# Side-chain swaps in an antibody Fv against a Rieske domain protein

The target was a Rieske domain-containing protein from Actinopteri: MASGSADEKNTEGASWRRIGPSSEVSKQRCRLLYSPLGRDADVCLFCVKGEFFAMDARCAHSGGPLCEGDIEEADGVLQVFCPWHDYNFDLRTGKSGTTLQQQVYEVKLEDGDVYVKHPSHLSLKPFPADQNT

The starting binder was this antibody Fv: VH: EVQLVQSGAEVKKPGESLKISCKGSGYTSTIYILGWVRQMPGKGLEWMGDIVFDRLKAYYSEKFKVQVTISADKSISTAYLQWSSLKASDTAMYYCARLDRDYGYSRYYWGQGTLVTVSS VL: DIVMTQTPLSLSVTPGQPASISCRSSQSVNFGLYYNYLHWYLQKPGQSPQLLIYEASYRFEGVPDRFSGSGSGTDFTLKISRVEAEDVGVYYCMQMLQLPPTFGQGTKVEIK

A model of the two together, with the target as the first chain:
Amino acid sequence: MASGSADEKNTEGASWRRIGPSSEVSKQRCRLLYSPLGRDADVCLFCVKGEFFAMDARCAHSGGPLCEGDIEEADGVLQVFCPWHDYNFDLRTGKSGTTLQQQVYEVKLEDGDVYVKHPSHLSLKPFPADQNT
Amino acid sequence: EVQLVQSGAEVKKPGESLKISCKGSGYTSTIYILGWVRQMPGKGLEWMGDIVFDRLKAYYSEKFKVQVTISADKSISTAYLQWSSLKASDTAMYYCARLDRDYGYSRYYWGQGTLVTVSS
Amino acid sequence: DIVMTQTPLSLSVTPGQPASISCRSSQSVNFGLYYNYLHWYLQKPGQSPQLLIYEASYRFEGVPDRFSGSGSGTDFTLKISRVEAEDVGVYYCMQMLQLPPTFGQGTKVEIK
Repeated sequence: MASGSADEKNTEGASWRRIGPSSEVSKQRCRLLYSPLGRDADVCLFCVKGEFFAMDARCAHSGGPLCEGDIEEADGVLQVFCPWHDYNFDLRTGKSGTTLQQQVYEVKLEDGDVYVKHPSHLSLKPFPADQNT
Repeated sequence: EVQLVQSGAEVKKPGESLKISCKGSGYTSTIYILGWVRQMPGKGLEWMGDIVFDRLKAYYSEKFKVQVTISADKSISTAYLQWSSLKASDTAMYYCARLDRDYGYSRYYWGQGTLVTVSS
Repeated sequence: DIVMTQTPLSLSVTPGQPASISCRSSQSVNFGLYYNYLHWYLQKPGQSPQLLIYEASYRFEGVPDRFSGSGSGTDFTLKISRVEAEDVGVYYCMQMLQLPPTFGQGTKVEIK
């Protein structure tokens, strides 16, 4: 069995996925981006002081809702805190003070639109039947 | 397969101490949560608290914060629920449950329960 | 803490007839637009709770399709289309969006 066949965090083969106008996406501190690959592939898109960050939506620890987490800055590092048990992750790198690593994704602004580099299409709206399959 | 096996039923008197256990097997990660749920006779389920095995740090619901101690021995995959001084009102069934992520959802695997009876 | 309120607290059903159980939370238990951290458990007599429905509407593997869940936000429903003898027990809703997780009071389902 090839290594990584069950690893949905593989960013090889990822493409730039258009999310939407930055003016619309920036209205909320965090937006949930849906993936047709399933819930563990959904992405949080954070907007902090006009800068965007993307990471897997469910905490690497136990699946807590990272979009609901507090964002704090310490020593120039922006971090999100999982609301369940306070594991924190650097918004740029996904690193924590533990062995946990949250998967992050590259984000760019191009012609007023936000793009996330991701293996699947990402949508601001849920994929209907695909949420159950 | 994940299995949670709890220690056997206990019959105690008020004022006595007690430590019950929950031993897990069938999982590969040491980063998980194991919680305790109380069910008083004829009553519903109440979350008491949990412990994060990675950190050995316990989190309590406010109702139970000063009434019990939650601890673990990571080397034998075992969590504990402990009272320093039992009361008759502690008579209940106690379940342990492991929080696990599976296919985009979080669920608890449940132990078989430990019946604790506290009577004079 | 998020308060979960179930109705009815007791339900007596003729075999083969439908049953419906409501669960209401004191505040939203959504993650995002459609994800609900609301689960349904069945505790059969003498047994530990077992998962039936997760995230409001998804049947756990092995759960018969006569069980269905619906709702979002603060109002949720569990339905059993044809109640069978093996469905006897106490049904609980549980939220885990915010810790501590909290349960409804339970709905006891019996066969007439």

Binder residues carry H: or L: for the heavy or light chain, and target residues have no prefix. Numbering runs sequentially along each chain.

The site consisted largely of loops. The heavy chain lay against His61, Ser62, His85 and Tyr87, while the light chain covered Leu32, Tyr34, Arg39 and the stretch from Pro65 to Glu68. Both reached Arg58 and Trp84. All structures and binding effects here were computed, and none was measured. Each trial started from the best design so far, called the template.

## Trial 1: H:Y105W and L:L99W

As a result of H:Y105W and L:L99W, predicted affinity decreased. H:Tyr105 in CDR-H3 had only grazed Arg58, whereas L:Leu99 in CDR-L3 had rested against Trp84 and His85. An indole may have been too bulky beside those rings, but the variant could not be placed reliably, and the template was kept.

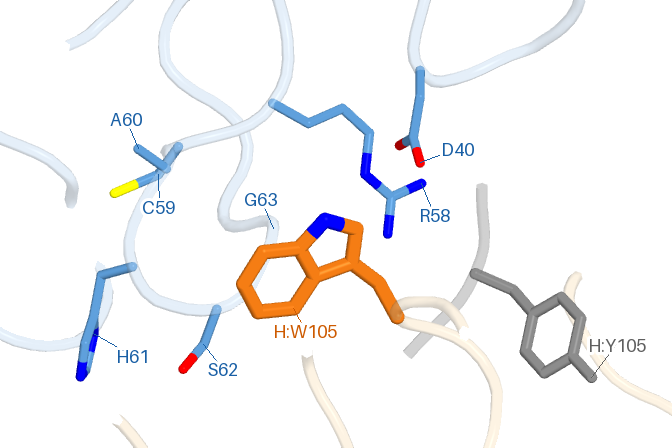
H:Y105W overlaid on the template's pose near Arg58 and His61, with the old side chain gray, the new one orange and target residues blue. In every panel, a dashed line is a polar contact in that particular model; the text follows the consensus of the predictions, so the two can differ.

## Trial 2: H:V52A and H:S106N

Binding after H:V52A and H:S106N was predicted to be weaker. H:Val52 in CDR-H2 had nestled among His61, His85 and Tyr87. H:Ser106 in CDR-H3 had touched Trp84 and hydrogen-bonded to Arg58 and the Ser62 backbone. Alanine could have left a gap, and asparagine could have overreached serine's partners, though no dependable structure showed either.

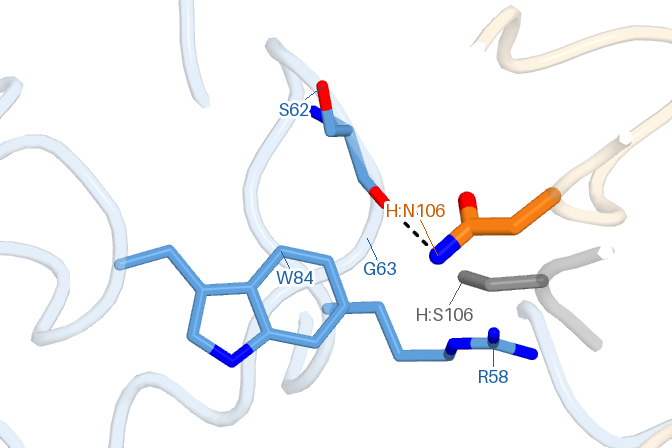
H:S106N beside Arg58, Ser62, Gly63 and Trp84.

## Trial 3: H:R101K and L:F31E

H:R101K and L:F31E, within CDR-H3 and CDR-L1, strongly disfavored modelled binding. H:Arg101 had hydrogen-bonded to the Cys59 backbone close to the like-charged Arg58, and lysine kept that charge with less reach. L:Phe31 had lain against Leu32, Pro65, Cys67 and Glu68. The new contacts were uncertain, but a carboxylate would plausibly sit badly on a largely nonpolar patch edged by another acid.

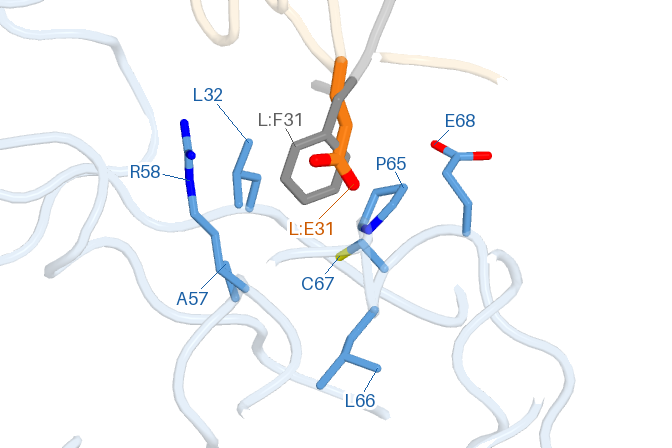
L:F31E with Leu32, Pro65, Cys67 and Glu68.

## Trial 4: L:F31D and L:Y35A

The L:F31D and L:Y35A swaps hurt predicted binding badly. L:Tyr35, also in CDR-L1, had leaned on Leu32, Tyr34 and Arg39 and hydrogen-bonded to Asp42. Removing both rings probably stripped the loop of much of its packing surface, and aspartate again brought an acid toward Glu68. No clear binding mode emerged.

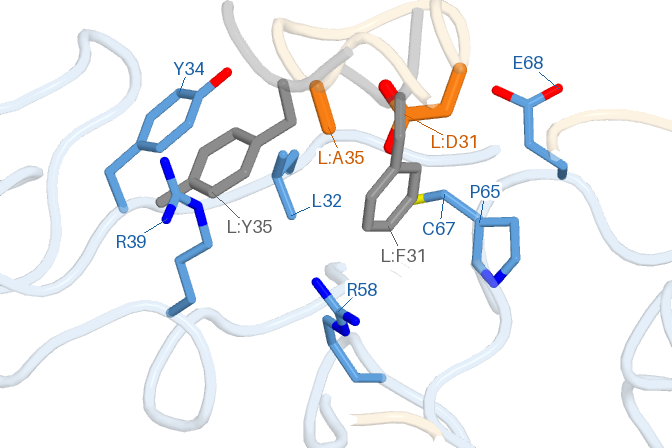
L:F31D and L:Y35A overlaid on the template's pose near Leu32, Arg39 and Glu68.

## Trial 5: H:Y59F and L:Y35F

For H:Y59F and L:Y35F, the model expected binding to fall. Each swap removed only a hydroxyl. H:Tyr59 in CDR-H2 had hydrogen-bonded to the His85 backbone, and L:Tyr35 to Asp42. Although the variant's placement was doubtful, the loss suggested that at least one of these tyrosines contributed more than its ring.

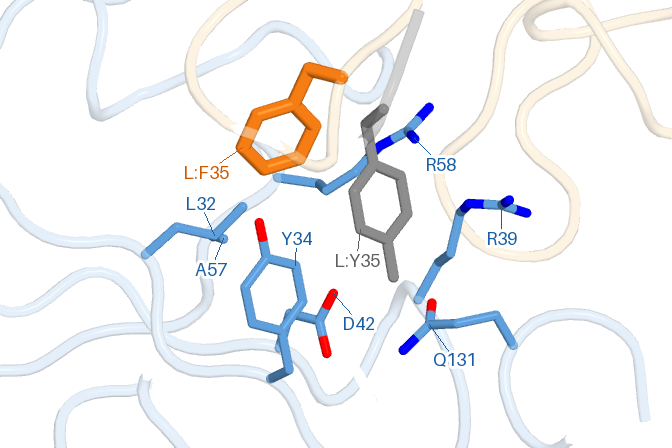
L:Y35F superposed on the template's pose beside Tyr34, Arg39 and Asp42.

## Trial 6: H:Y103L and L:Y37A

With H:Y103L and L:Y37A, computed affinity decreased. H:Tyr103 in CDR-H3 had merely brushed Asp40. L:Tyr37 in CDR-L1 had sat against Pro65 and Trp84 while hydrogen-bonding to Arg58 and the Gly63 backbone. A methyl group could hardly replace that, but paired swaps and an unsettled pose left the cause open.

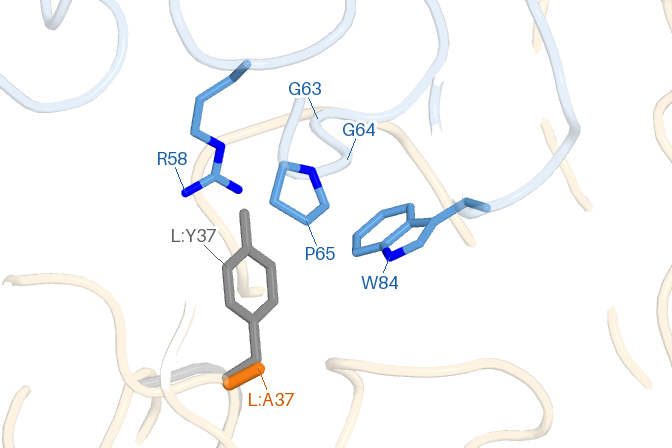
L:Y37A overlaid on the template's pose with Arg58, Gly63, Pro65 and Trp84.

## Trial 7: H:Y105W and H:S106N

Modelled binding after H:Y105W and H:S106N was weaker. Enlarging adjacent CDR-H3 residues may have disturbed the serine's bonds to Arg58 and Ser62, though the new geometry was unresolved. Both swaps had already featured in losing pairs, but neither had been tested alone.

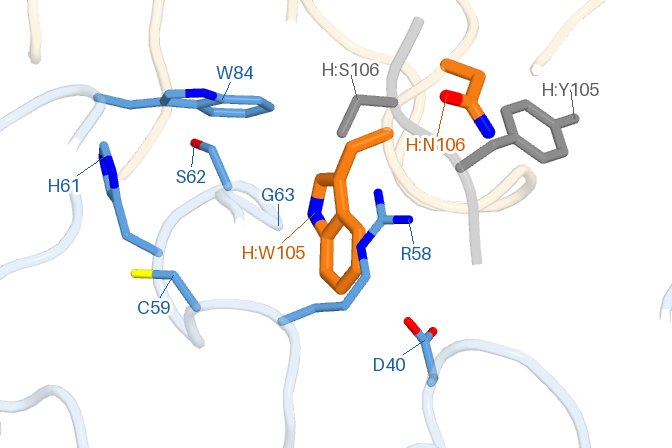
H:Y105W and H:S106N superposed on the template's pose near Arg58, Ser62 and Trp84.

## Trial 8: H:D54V and L:Y35H

Within the binding loops, H:D54V and L:Y35H were predicted to disfavor binding heavily. H:Asp54 in CDR-H2 had hydrogen-bonded to Tyr87, which a valine side chain cannot do. Histidine, shorter than tyrosine, may have fallen short of Asp42, but there was no trustworthy pose to check. The starting design remained the template.

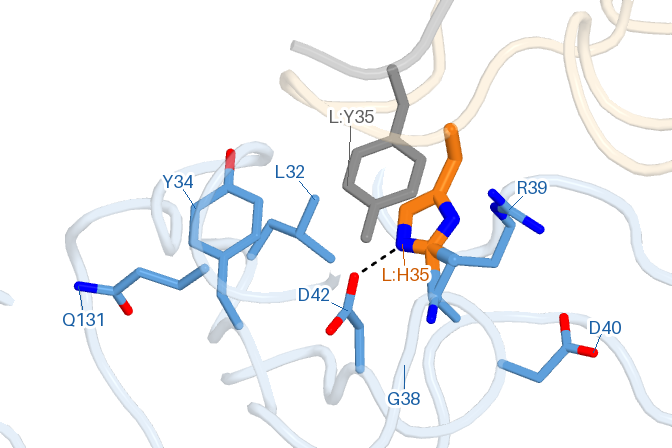
L:Y35H among Leu32, Tyr34, Arg39 and Asp42.

## Trial 9: L:F31Y and L:L33V

The L:F31Y and L:L33V swaps helped predicted binding. L:Tyr31 kept the phenylalanine's packing, extended it to Ala57, and added hydrogen bonds to the backbone of Ala57, Leu66 and Cys67. Its ring apparently suited the nonpolar patch while its hydroxyl satisfied the main chain alongside.

Nearby in CDR-L1, L:Val33 retained the leucine's backbone hydrogen bond to Tyr34 and gained packing against Tyr34 and Pro126. Either swap could have contributed, and both entered the new template.

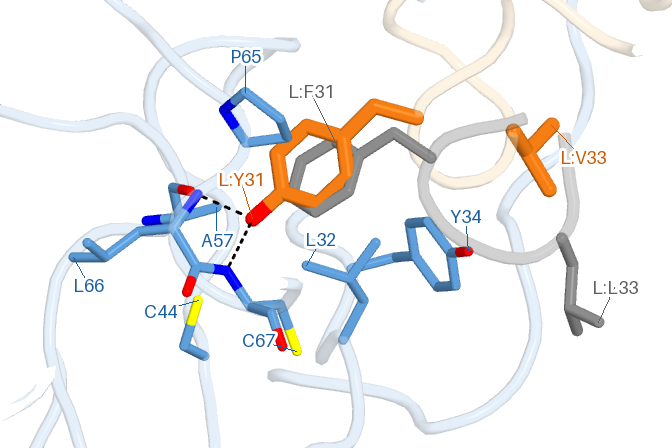
L:F31Y and L:L33V with Tyr34, Ala57, Pro65, Leu66 and Cys67.

## Trial 10: H:V52Y and H:Y59F

For H:V52Y and H:Y59F, binding was expected to fall sharply. In this template H:Val52 had touched His85 and Tyr87, where a tyrosine may have lacked room. H:Phe59 again gave up the hydroxyl that had reached the His85 backbone. With no credible pose, crowding remained a guess, and neither swap was kept.

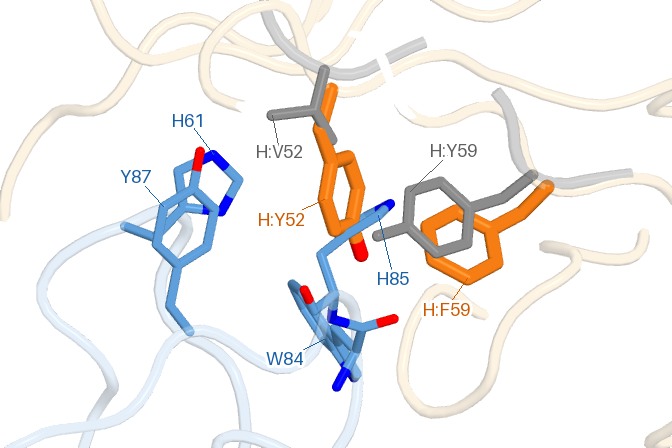
H:V52Y and H:Y59F overlaid on the template's pose by His61, His85 and Tyr87.

## Trial 11: L:Y31A and L:Y35A

As a result of L:Y31A and L:Y35A, predicted affinity dropped steeply. L:Tyr31 had bridged Ala57 and the Pro65 stretch, while L:Tyr35 had contacted Arg58 and hydrogen-bonded to Asp42 and the Arg39 backbone. The variant found no convincing placement, presumably because alanines offered neither the broad surfaces nor the polar tips.

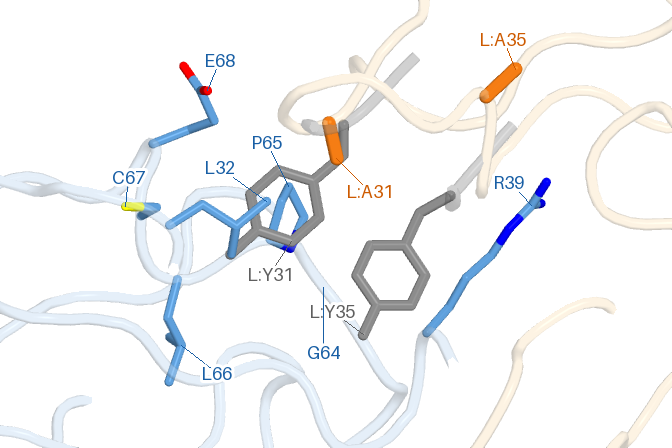
L:Y31A and L:Y35A near Leu32, Arg39, Pro65 and Cys67.

## Trial 12: L:Y31A and L:Y34F

Binding after L:Y31A and L:Y34F was computed to be much weaker. L:Tyr34 in CDR-L1 had rested on the target's Tyr34 and Pro126 and hydrogen-bonded to the Phe127 backbone. Phenylalanine preserved the ring but lacked the hydroxyl. Truncating L:Tyr31 was chemically the more drastic swap, although its share could not be separated and the new contacts were indeterminate.

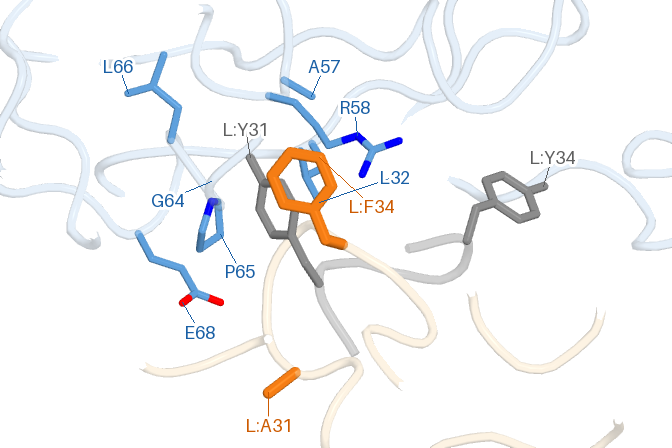
L:Y31A and L:Y34F superposed on the template's pose with Leu32, Ala57 and Pro65.

## Trial 13: L:Y31V and L:V33L

L:Y31V and L:V33L, both within CDR-L1, greatly disfavored predicted binding. L:Val31 reached only Glu68, losing the tyrosine's other packing and its hydrogen bonds to the target backbone. The restored L:Leu33 still touched Pro126 and hydrogen-bonded to Tyr34 but no longer packed against it. L:Tyr37 also lost its bond to Gly63, suggesting that the disturbance spread along the loop. The template from trial 9 stood.

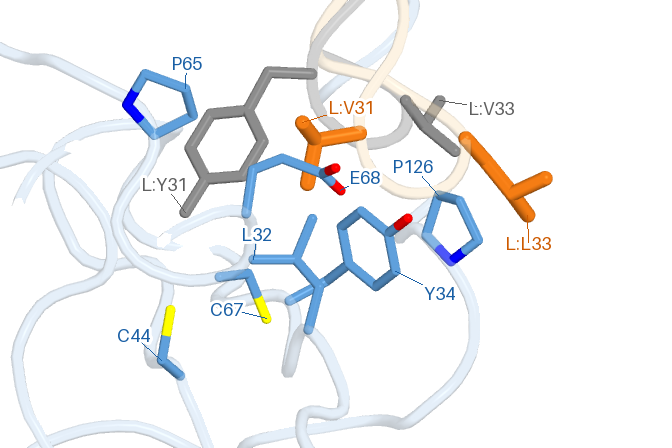
L:Y31V and L:V33L beside Tyr34, Pro65, Glu68 and Pro126.

## Trial 14: L:Y34R and L:L97K

The L:Y34R and L:L97K swaps helped modelled binding. L:Arg34 gave up Pro126 and Phe127 but stayed against the target's Tyr34 and reached Arg39. It formed salt bridges with Asp42 and Asp130 and hydrogen-bonded to the Ser35 and Gly38 backbones. In CDR-L3, L:Lys97 kept the leucine's Pro65 contact and backbone hydrogen bond to Trp84, adding a salt bridge to Glu68.

Both long side chains seemed able to pack while delivering a positive charge to nearby acids, though their contributions were not separated. Elsewhere, H:Asp54 gained packing against Tyr87, and L:Tyr35 lost packing against Asp42 while keeping the hydrogen bond. Both swaps were carried forward.

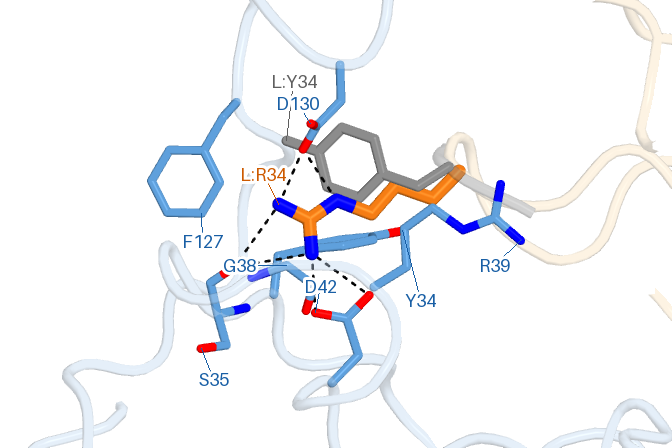
L:Y34R with Ser35, Gly38, Asp42 and Asp130.

## The resulting design

The best design overall carried L:F31Y, L:L33V, L:Y34R and L:L97K: VH: EVQLVQSGAEVKKPGESLKISCKGSGYTSTIYILGWVRQMPGKGLEWMGDIVFDRLKAYYSEKFKVQVTISADKSISTAYLQWSSLKASDTAMYYCARLDRDYGYSRYYWGQGTLVTVSS VL: DIVMTQTPLSLSVTPGQPASISCRSSQSVNYGVRYNYLHWYLQKPGQSPQLLIYEASYRFEGVPDRFSGSGSGTDFTLKISRVEAEDVGVYYCMQMKQLPPTFGQGTKVEIK

It was predicted to bind far better than the start, with moderate confidence in the modelled interface.

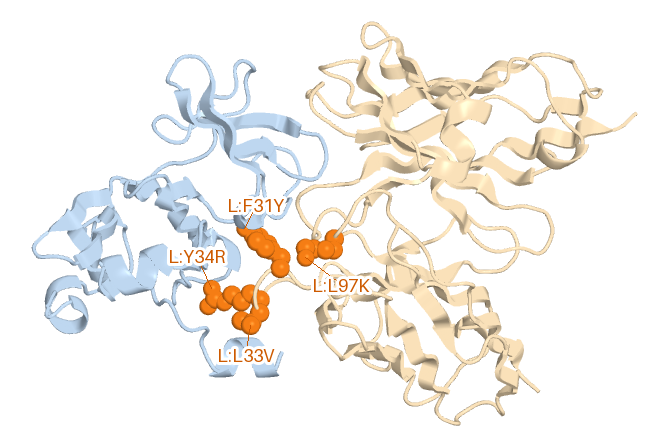
The whole final complex, with the target pale blue, the binder pale orange and side chains differing from the start as orange spheres.

## What this target wanted from a binder

The predictions favored a CDR-L1 that combined packing with hydrogen bonding: tyrosine at L:31 against Ala57 and the Pro65 stretch, at L:35 toward Arg39 and Asp42, and at L:37 by Gly63 and Trp84. The best design added a compact valine at L:33 and long basic side chains at L:34 and L:97, facing Asp42, Asp130 and Glu68. Charge matching was local, since the untested L:Glu55 paired with Arg39 and Arg58.

Around His85 and Tyr87, the predictions favored keeping valine at H:52, aspartate at H:54, tyrosine at H:59 and leucine at L:99. They disfavored designs with acidic or small residues at L:31, interface tyrosines stripped of ring or hydroxyl, or extra bulk at H:52, H:105, H:106 or L:99. Because every trial paired its swaps, these preferences remained inferences, best supported at the repeatedly varied L:31 and L:35.